# Shaping a minibinder for a response regulator domain

The binder covers a helix and a neighboring loop on a response regulatory domain-containing protein from Alphaproteobacteria. The helix displays leucines among acidic side chains, while the loop presents proline, tyrosine and arginine.

Target sequence: MNGANLPPRLLVVEDEPLVRDLIVVELEDAGYDVLEAEDGPTALRLLAEHGDIALLFTDIRLPGGLTGWDIAEKARAIRPGLPVIYTTGYSSDDLRLVAGAHFLKKPYRPAVVIEAIGRFGLLGAA

The binder has 64 residues and meets this surface with two helices.

Starting sequence: QRRIIRLANLIRKIRRYIERSRRRAAEGGEPDEEEEEQVRFYVEQLERLERRYAPALAAFAARQ

This is the structural model for those sequences.
């Protein structure tokens, strides 16, 4: 049975359009199915609507009063053990751990992100 | 077609960011270390995107 016919679905939460466009283009090219959100409320809505999200990739600092920590906590309440990759800005040092979490510092290179996703056993469809 | 349009727009935005940063430096502004790192990063990403997607971008441009 070949499960690789269905690309893993990622949720990318990033408020900066240039940063978001760059990573989404690269992840789609690597064979992932990508849902994107520019803020916490959109991310939480997508998490509720799509039961097949396999990984959350989220900036820690987001507009609108919700952080990547808040999104990950809500996501893990629904799907315990959901892999999470956090991205941090230049001035953010408050690192909290959620089981299975990984941190990338901005500016993150797409190849590094793809490698990190692969460590969770999530490989892009060919 | 929407994916290639998004890619073309991304490349334009990256170029604009790099050009604005270089213009500020040429006008005597003192760039900080974060901006210099971001410019180097985006120069690297621009080169990668143009190399990787050159055929698709050329085909798209020819249809415009």
């Amino acid at each position: 049975m070949n499960g690789a016919n269905l690309p893993p679905r990622l949720l990318v939460v990033e408020d900066e359009p240039l940063v978001r466009d760059l990573i989404v283009v690269e992840l789609e090219d690597a064979g992932y199915d990508v849902l994107e959100a520019e803020d916490g409320p959109t991310a939480l809505r997508l998490l509720a609507e799509h039961g097949d999200i396999a990984l959350l990739f989220t900036d820690i600092r987001l507009p609108g009063g919700l952080t990547g920590w808040d999104i990950a906590e809500k996501a893990r309440a629904i799907r315990p053990g959901l892999p999470v990759i956090y991205t941090t800005g230049y001035s953010s040092d408050d690192l909290r751990l959620v089981a299975g979490a990984h941190f990338l510092k901005k500016p993150y290179r797409p190849a590094v992100v793809i490698e990190a996703i692969g460590r969770f056993g999530l490989l892009g469809a060919a | 077609q929407r994916r290639i349009i998004r890619l073309a727009n991304l490349i334009r935005k990256i170029r604009r960011y790099i050009e604005r940063s270089r213009r500020r430096a040429a006008e005597g502004g003192e760039p900080d270390e974060e901006e210099e790192e971001q410019v180097r990063f985006y120069v690297e990403q621009l080169e990668r995107l143009e190399r990787r997607y050159a055929p698709a971008l050329a085909a798209f441009a020819a249809r415009q």

Every statement about binding here rests on a prediction of the interface, so structures and outcomes alike are computed, not measured. Each round mutates the reference, meaning the best design so far.

## Round 1: Leu10→Arg and Leu49→His

Problem: Binder Leu10, in the first helix, rests against target Asp21 and Leu22. Binder Leu49, in the second, grazes target Leu22 and Glu26. What happens when they become arginine and histidine?

Solution: Predicted affinity falls steeply, and the starting design remains the reference. The variant cannot be placed reliably on the target. Losing nonpolar cover around target Leu22 is a plausible cause, though neither mutation can be blamed alone.

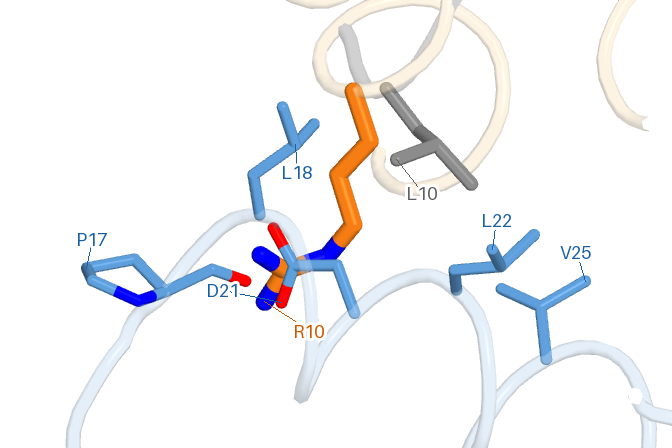
Leu10→Arg, overlaid on the earlier pose, with the old side chain gray, the new one orange, and target Pro17, Leu18, Asp21, Leu22 and Val25 blue. In every panel, a dashed line is a polar contact in that particular model; a bond that most other predictions lack is treated as absent in the text.

## Round 2: Ile14→Tyr and Gln45→Leu

Problem: Binder Ile14 touches target Leu18, and binder Gln45 touches target Leu22. Do these leucines prefer tyrosine and leucine as partners?

Solution: The pair underperforms badly in silico and is dropped. No dependable bound arrangement emerges. Tyrosine may be too bulky, or position 45 may need a polar group.

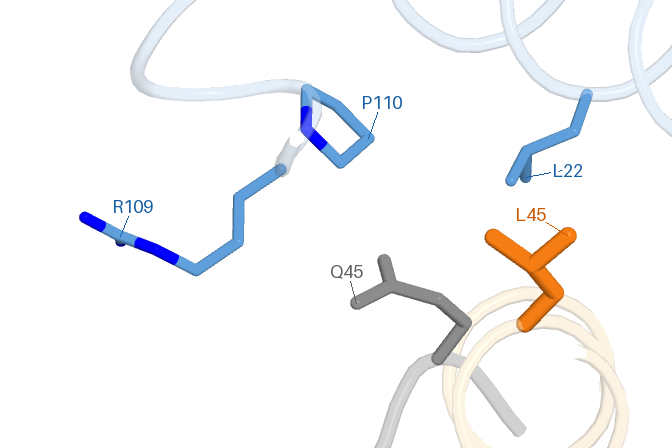
Gln45→Leu beside target Leu22, Arg109 and Pro110.

## Round 3: Ile14→Met

Problem: What if binder Ile14, lying against target Leu18, becomes an unbranched methionine?

Solution: Predicted affinity rises, making this the new reference. Met14 only brushes Leu18, but other contacts shift. Binder Lys13 trades its salt bridge with target Asp21 for contact with Leu18, binder Tyr42 reaches target Val19, and binder Arg3 hydrogen-bonds to the backbone of target Glu28. The flexible methionine may let the helices settle more comfortably.

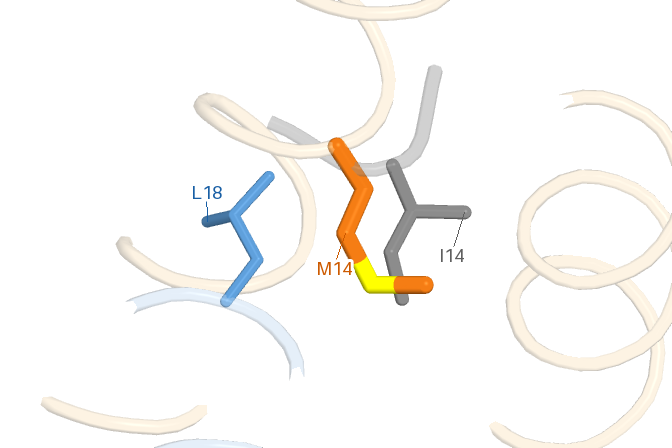
Ile14→Met beside target Leu18.

## Round 4: Glu34→Phe

Problem: Binder Glu34, early in the second helix, has no lasting target contact in the reference. Does an aromatic ring there make a difference?

Solution: Predicted affinity is about level, so Glu34 stays. Phe34 meets target Tyr90, while binder Arg3 loses its backbone hydrogen bond. The two changes may offset each other.

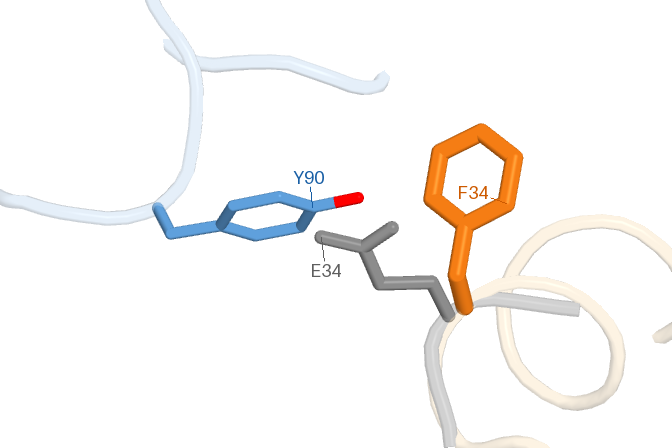
Glu34→Phe near target Tyr90.

## Round 5: Arg3→Val and Glu37→Tyr

Problem: Binder Arg3 hydrogen-bonds to the backbone of target Glu28, and binder Glu37 skims target Pro107. How do valine and tyrosine fare in their places?

Solution: They underperform by a wide margin in silico and are discarded. Val3 hardly reaches Glu28, Tyr37 lies against Pro107, and binder Tyr42 leaves target Val19. Removing a positive charge near an acidic surface could hurt, as could crowding the loop, but the two effects cannot be separated.

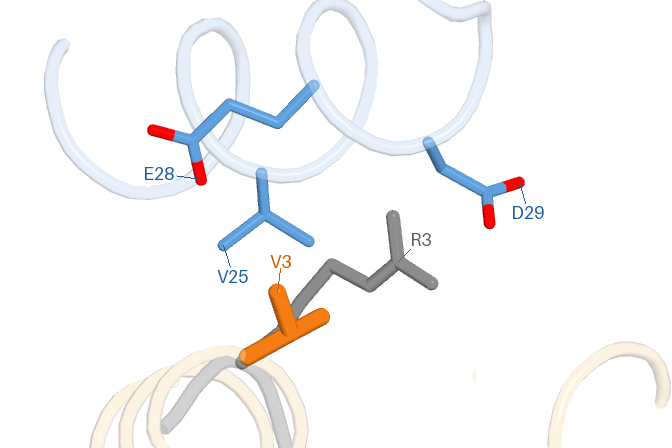
Arg3→Val with target Val25, Glu28 and Asp29.

## Round 6: Arg6→Ala

Problem: Binder Arg6, in the first helix, forms salt bridges with target Asp21 and Glu36 and lies across target Val24 and Val25. What follows from trimming it to alanine?

Solution: Predicted affinity hardly moves, and the reference keeps Arg6. Ala6 makes no consistent contact. Exposed salt bridges may add little here, since water already solvates the separate charges well.

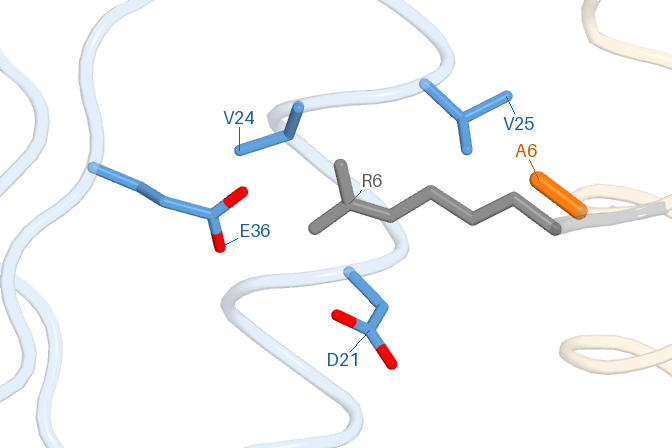
Arg6→Ala with target Asp21, Val24, Val25 and Glu36.

## Round 7: Gln45→Ser

Problem: Binder Gln45 sits midway along the second helix, against target Leu22. Does a much shorter polar side chain suit this spot?

Solution: Predicted affinity falls, and the mutation is set aside. Ser45 still touches Leu22 and hydrogen-bonds to target Glu26. Binder Leu10, Met14 and Glu37 gain contacts, but binder Phe41 and Leu49 lose Leu22, and binder Tyr42 loses target Val19. In this setting, the rearrangement seems to cost more than the hydrogen bond returns.

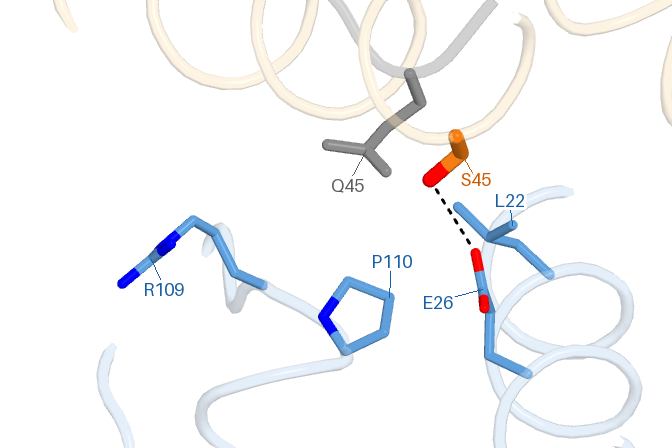
Gln45→Ser among target Leu22, Glu26, Arg109 and Pro110.

## Round 8: Arg52→Gln

Problem: Binder Arg52, late in the second helix, forms a salt bridge with target Asp29. What does a neutral glutamine do there?

Solution: The variant roughly matches the reference in silico and is not adopted. Gln52 only grazes target Glu26 and Asp29, which suggests that this salt bridge is individually dispensable.

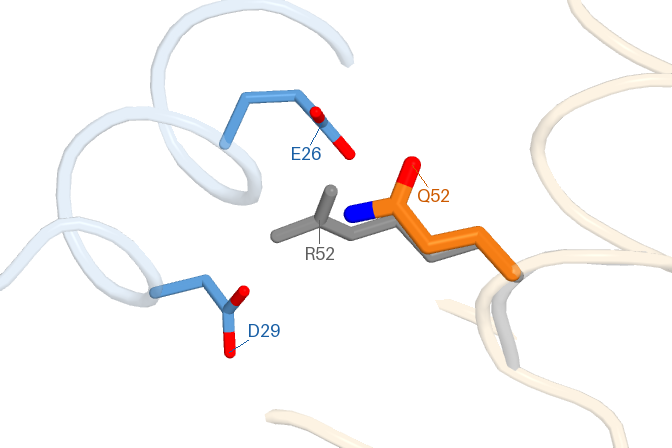
Arg52→Gln near target Glu26 and Asp29.

## Round 9: Glu34→Gln

Problem: Binder Glu34 has no regular partner on the target. Does removing its charge while keeping its size matter?

Solution: Predicted affinity holds steady, and the reference stands. Gln34 finds no partner either. Binder Arg3 loses its backbone hydrogen bond and binder Tyr42 leaves target Val19, so neither contact appears essential.

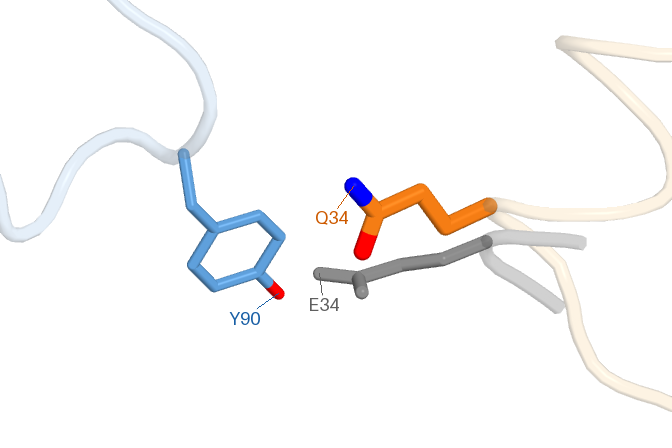
Glu34→Gln with target Tyr90.

## Round 10: Phe41→Ile

Problem: Binder Phe41, in the second helix, spans target Leu22 and the target loop residues Pro107, Tyr108 and Arg109. How does a smaller, branched isoleucine compare?

Solution: It outperforms phenylalanine in silico and joins the reference. Ile41 keeps the loop contacts but releases Leu22. Binder Leu10 gains target Val25, binder Met14 gains Leu22, and binder Glu37 gains Pro107. Meanwhile, binder Arg3 loses its backbone hydrogen bond, and binder Tyr42 and Leu49 leave target Val19 and Leu22, respectively. Less bulk may improve the fit, but similar shifts accompany the decline in round 7, so the contacts alone do not explain the gain.

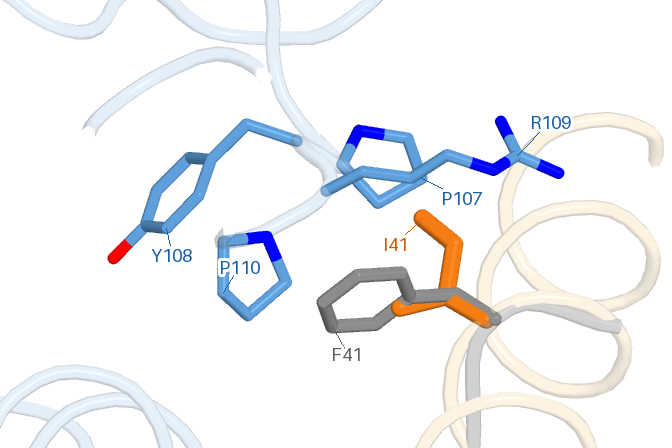
Phe41→Ile, with the old binder overlaid on the new pose, beside target Pro107, Tyr108, Arg109 and Pro110.

## Round 11: Glu34→Phe

Problem: With Ile41 in place, binder Glu34 touches target Tyr90 and Pro107. What does phenylalanine do in this setting?

Solution: There is no clear change in predicted affinity, and Glu34 is retained. Phe34 lies against target Lys106 and Pro107, apparently exchanging one peripheral contact for another of similar worth.

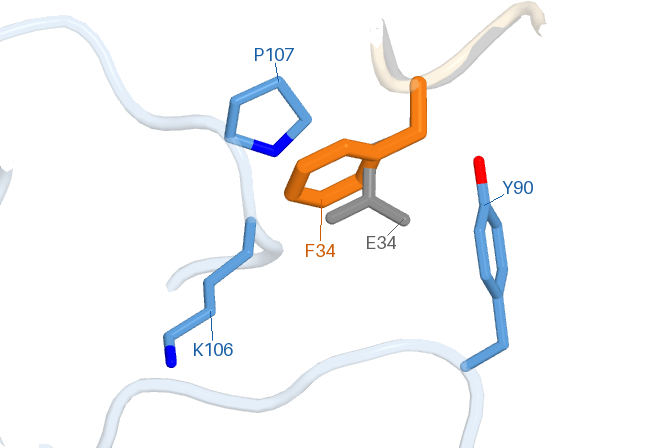
Glu34→Phe with target Tyr90, Lys106 and Pro107.

## Round 12: Gln45→Ser and Tyr53→His

Problem: Binder Gln45 now touches target Leu22 and Pro110. Farther along the helix, binder Tyr53 rests on target Asp29 and hydrogen-bonds to it. What happens when they shrink to serine and histidine?

Solution: Predicted affinity rises, and both mutations enter the reference. Ser45 touches Leu22 and hydrogen-bonds to target Glu26, while His53 preserves both interactions with Asp29. Binder Leu49 gains target Val25 and Glu26, and binder Arg48 loses a salt bridge with Asp29.

Smaller side chains may let the second helix sit closer. Since serine alone underperforms in silico in round 7, the gain could come from His53, from the pairing, or from serine behaving differently alongside Ile41.

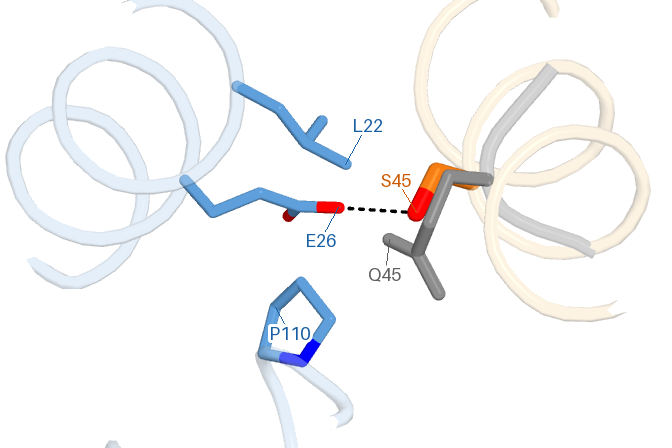
Gln45→Ser beside target Leu22, Glu26 and Pro110.

## Round 13: Glu34→Phe

Problem: Binder Glu34 now touches only target Pro107. How does phenylalanine fare alongside binder Ser45 and His53?

Solution: The two designs are about even in silico, so the reference is unchanged. Phe34 again meets target Lys106 and Pro107. This edge may be too exposed to reward a ring.

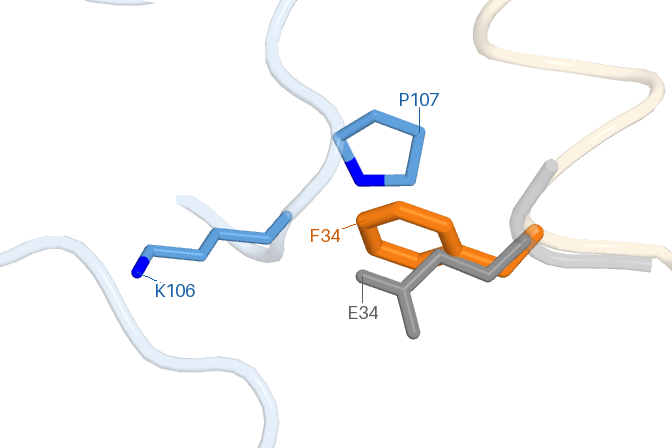
Glu34→Phe beside target Lys106 and Pro107.

## Round 14: Ala25→Val

Problem: Binder Ala25 lies near the end of the first helix, clear of the target. Does a bulkier valine there affect the interface?

Solution: Predicted affinity stays much the same, and alanine is kept. The valine is also out of contact. Binder Arg48 regains its salt bridge with target Asp29, seemingly to little effect.

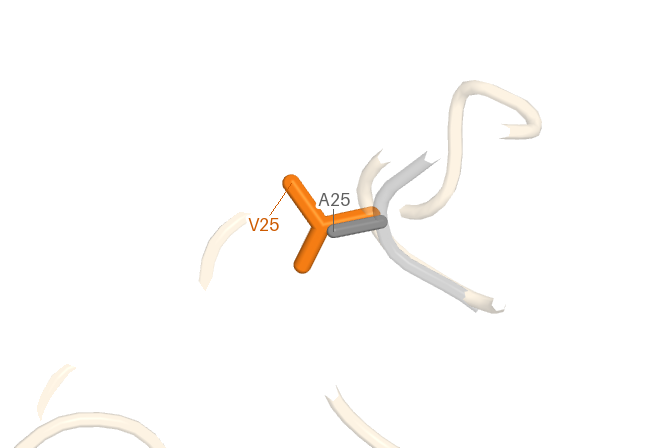
Ala25→Val, with no target residue close enough to draw.

## Round 15: Arg15→Lys

Problem: Binder Arg15, in the first helix, makes no sustained target contact. What comes of exchanging it for lysine?

Solution: The variant performs on a par with the reference in silico and is not carried forward. Lys15 likewise stays off the target and preserves the charge, which probably explains the tie.

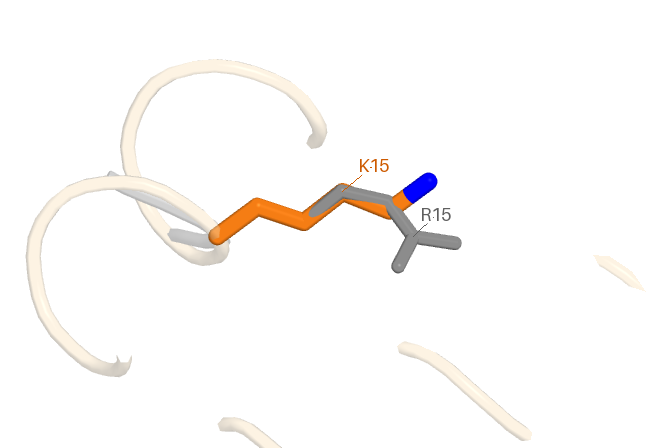
Arg15→Lys, with no target residue near enough to show.

## Round 16: Lys13→Asn

Problem: Binder Lys13 leans on target Leu18. How does a shorter, neutral asparagine compare?

Solution: Predicted affinity is essentially unchanged, and Lys13 remains. Asn13 also touches Leu18, suggesting that this contact needs neither length nor charge.

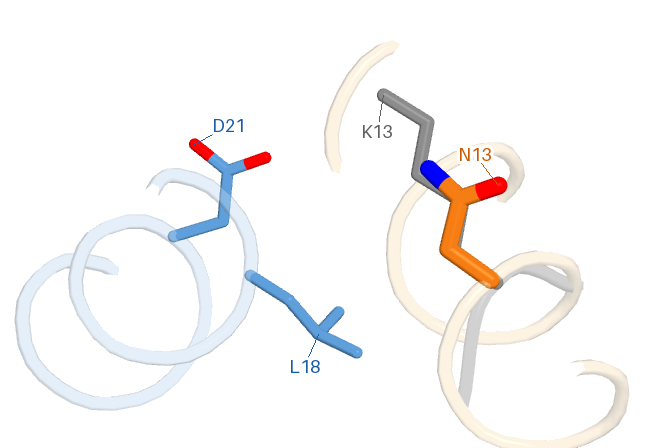
Lys13→Asn near target Leu18 and Asp21.

## What does this target want from a binder?

The best design carries Ile14→Met, Phe41→Ile, Gln45→Ser and Tyr53→His. It far outperforms the start in silico, and its interface is predicted with confidence.

Final sequence: QRRIIRLANLIRKMRRYIERSRRRAAEGGEPDEEEEEQVRIYVESLERLERRHAPALAAFAARQ

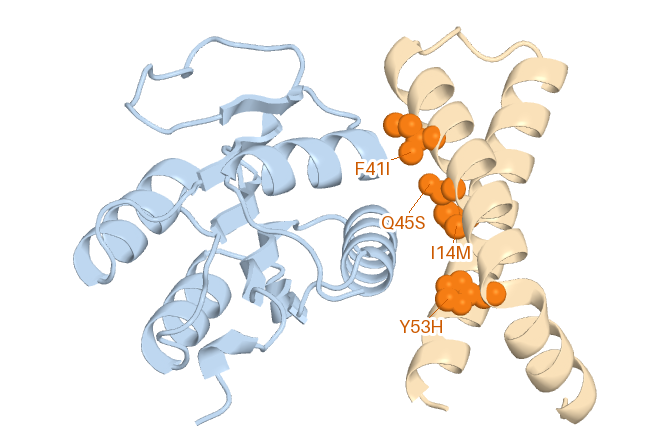
The whole final complex, with the target pale blue, the binder pale orange and the side chains that differ from the start as orange spheres.

The predictions favor nonpolar cover over target Leu18, Leu22 and Val25, supplied by binder Leu10, Met14, Tyr42 and Leu49. Shape seems to matter more than bulk: flexible methionine is preferred to isoleucine at binder position 14, and isoleucine to phenylalanine at position 41, facing target Pro107 and Arg109.

Along the target's acidic stretch, they favor binder Ser45 and His53 together, hydrogen-bonding to target Glu26 and Asp29 with Ile41 in place. Complementary charges surround this center, with binder Arg3, Arg6, Arg48 and Arg52 facing target acids and binder Glu44 facing target Arg109. Even so, binder Arg6 and Arg52 can each be replaced with little predicted cost, and binder positions 13, 15, 25 and 34 tolerate the mutations tried.

The predictions argue against Ser45 alone while Phe41 remains, and strongly against three binder pairs: Arg10 with His49, Tyr14 with Leu45, and Val3 with Tyr37.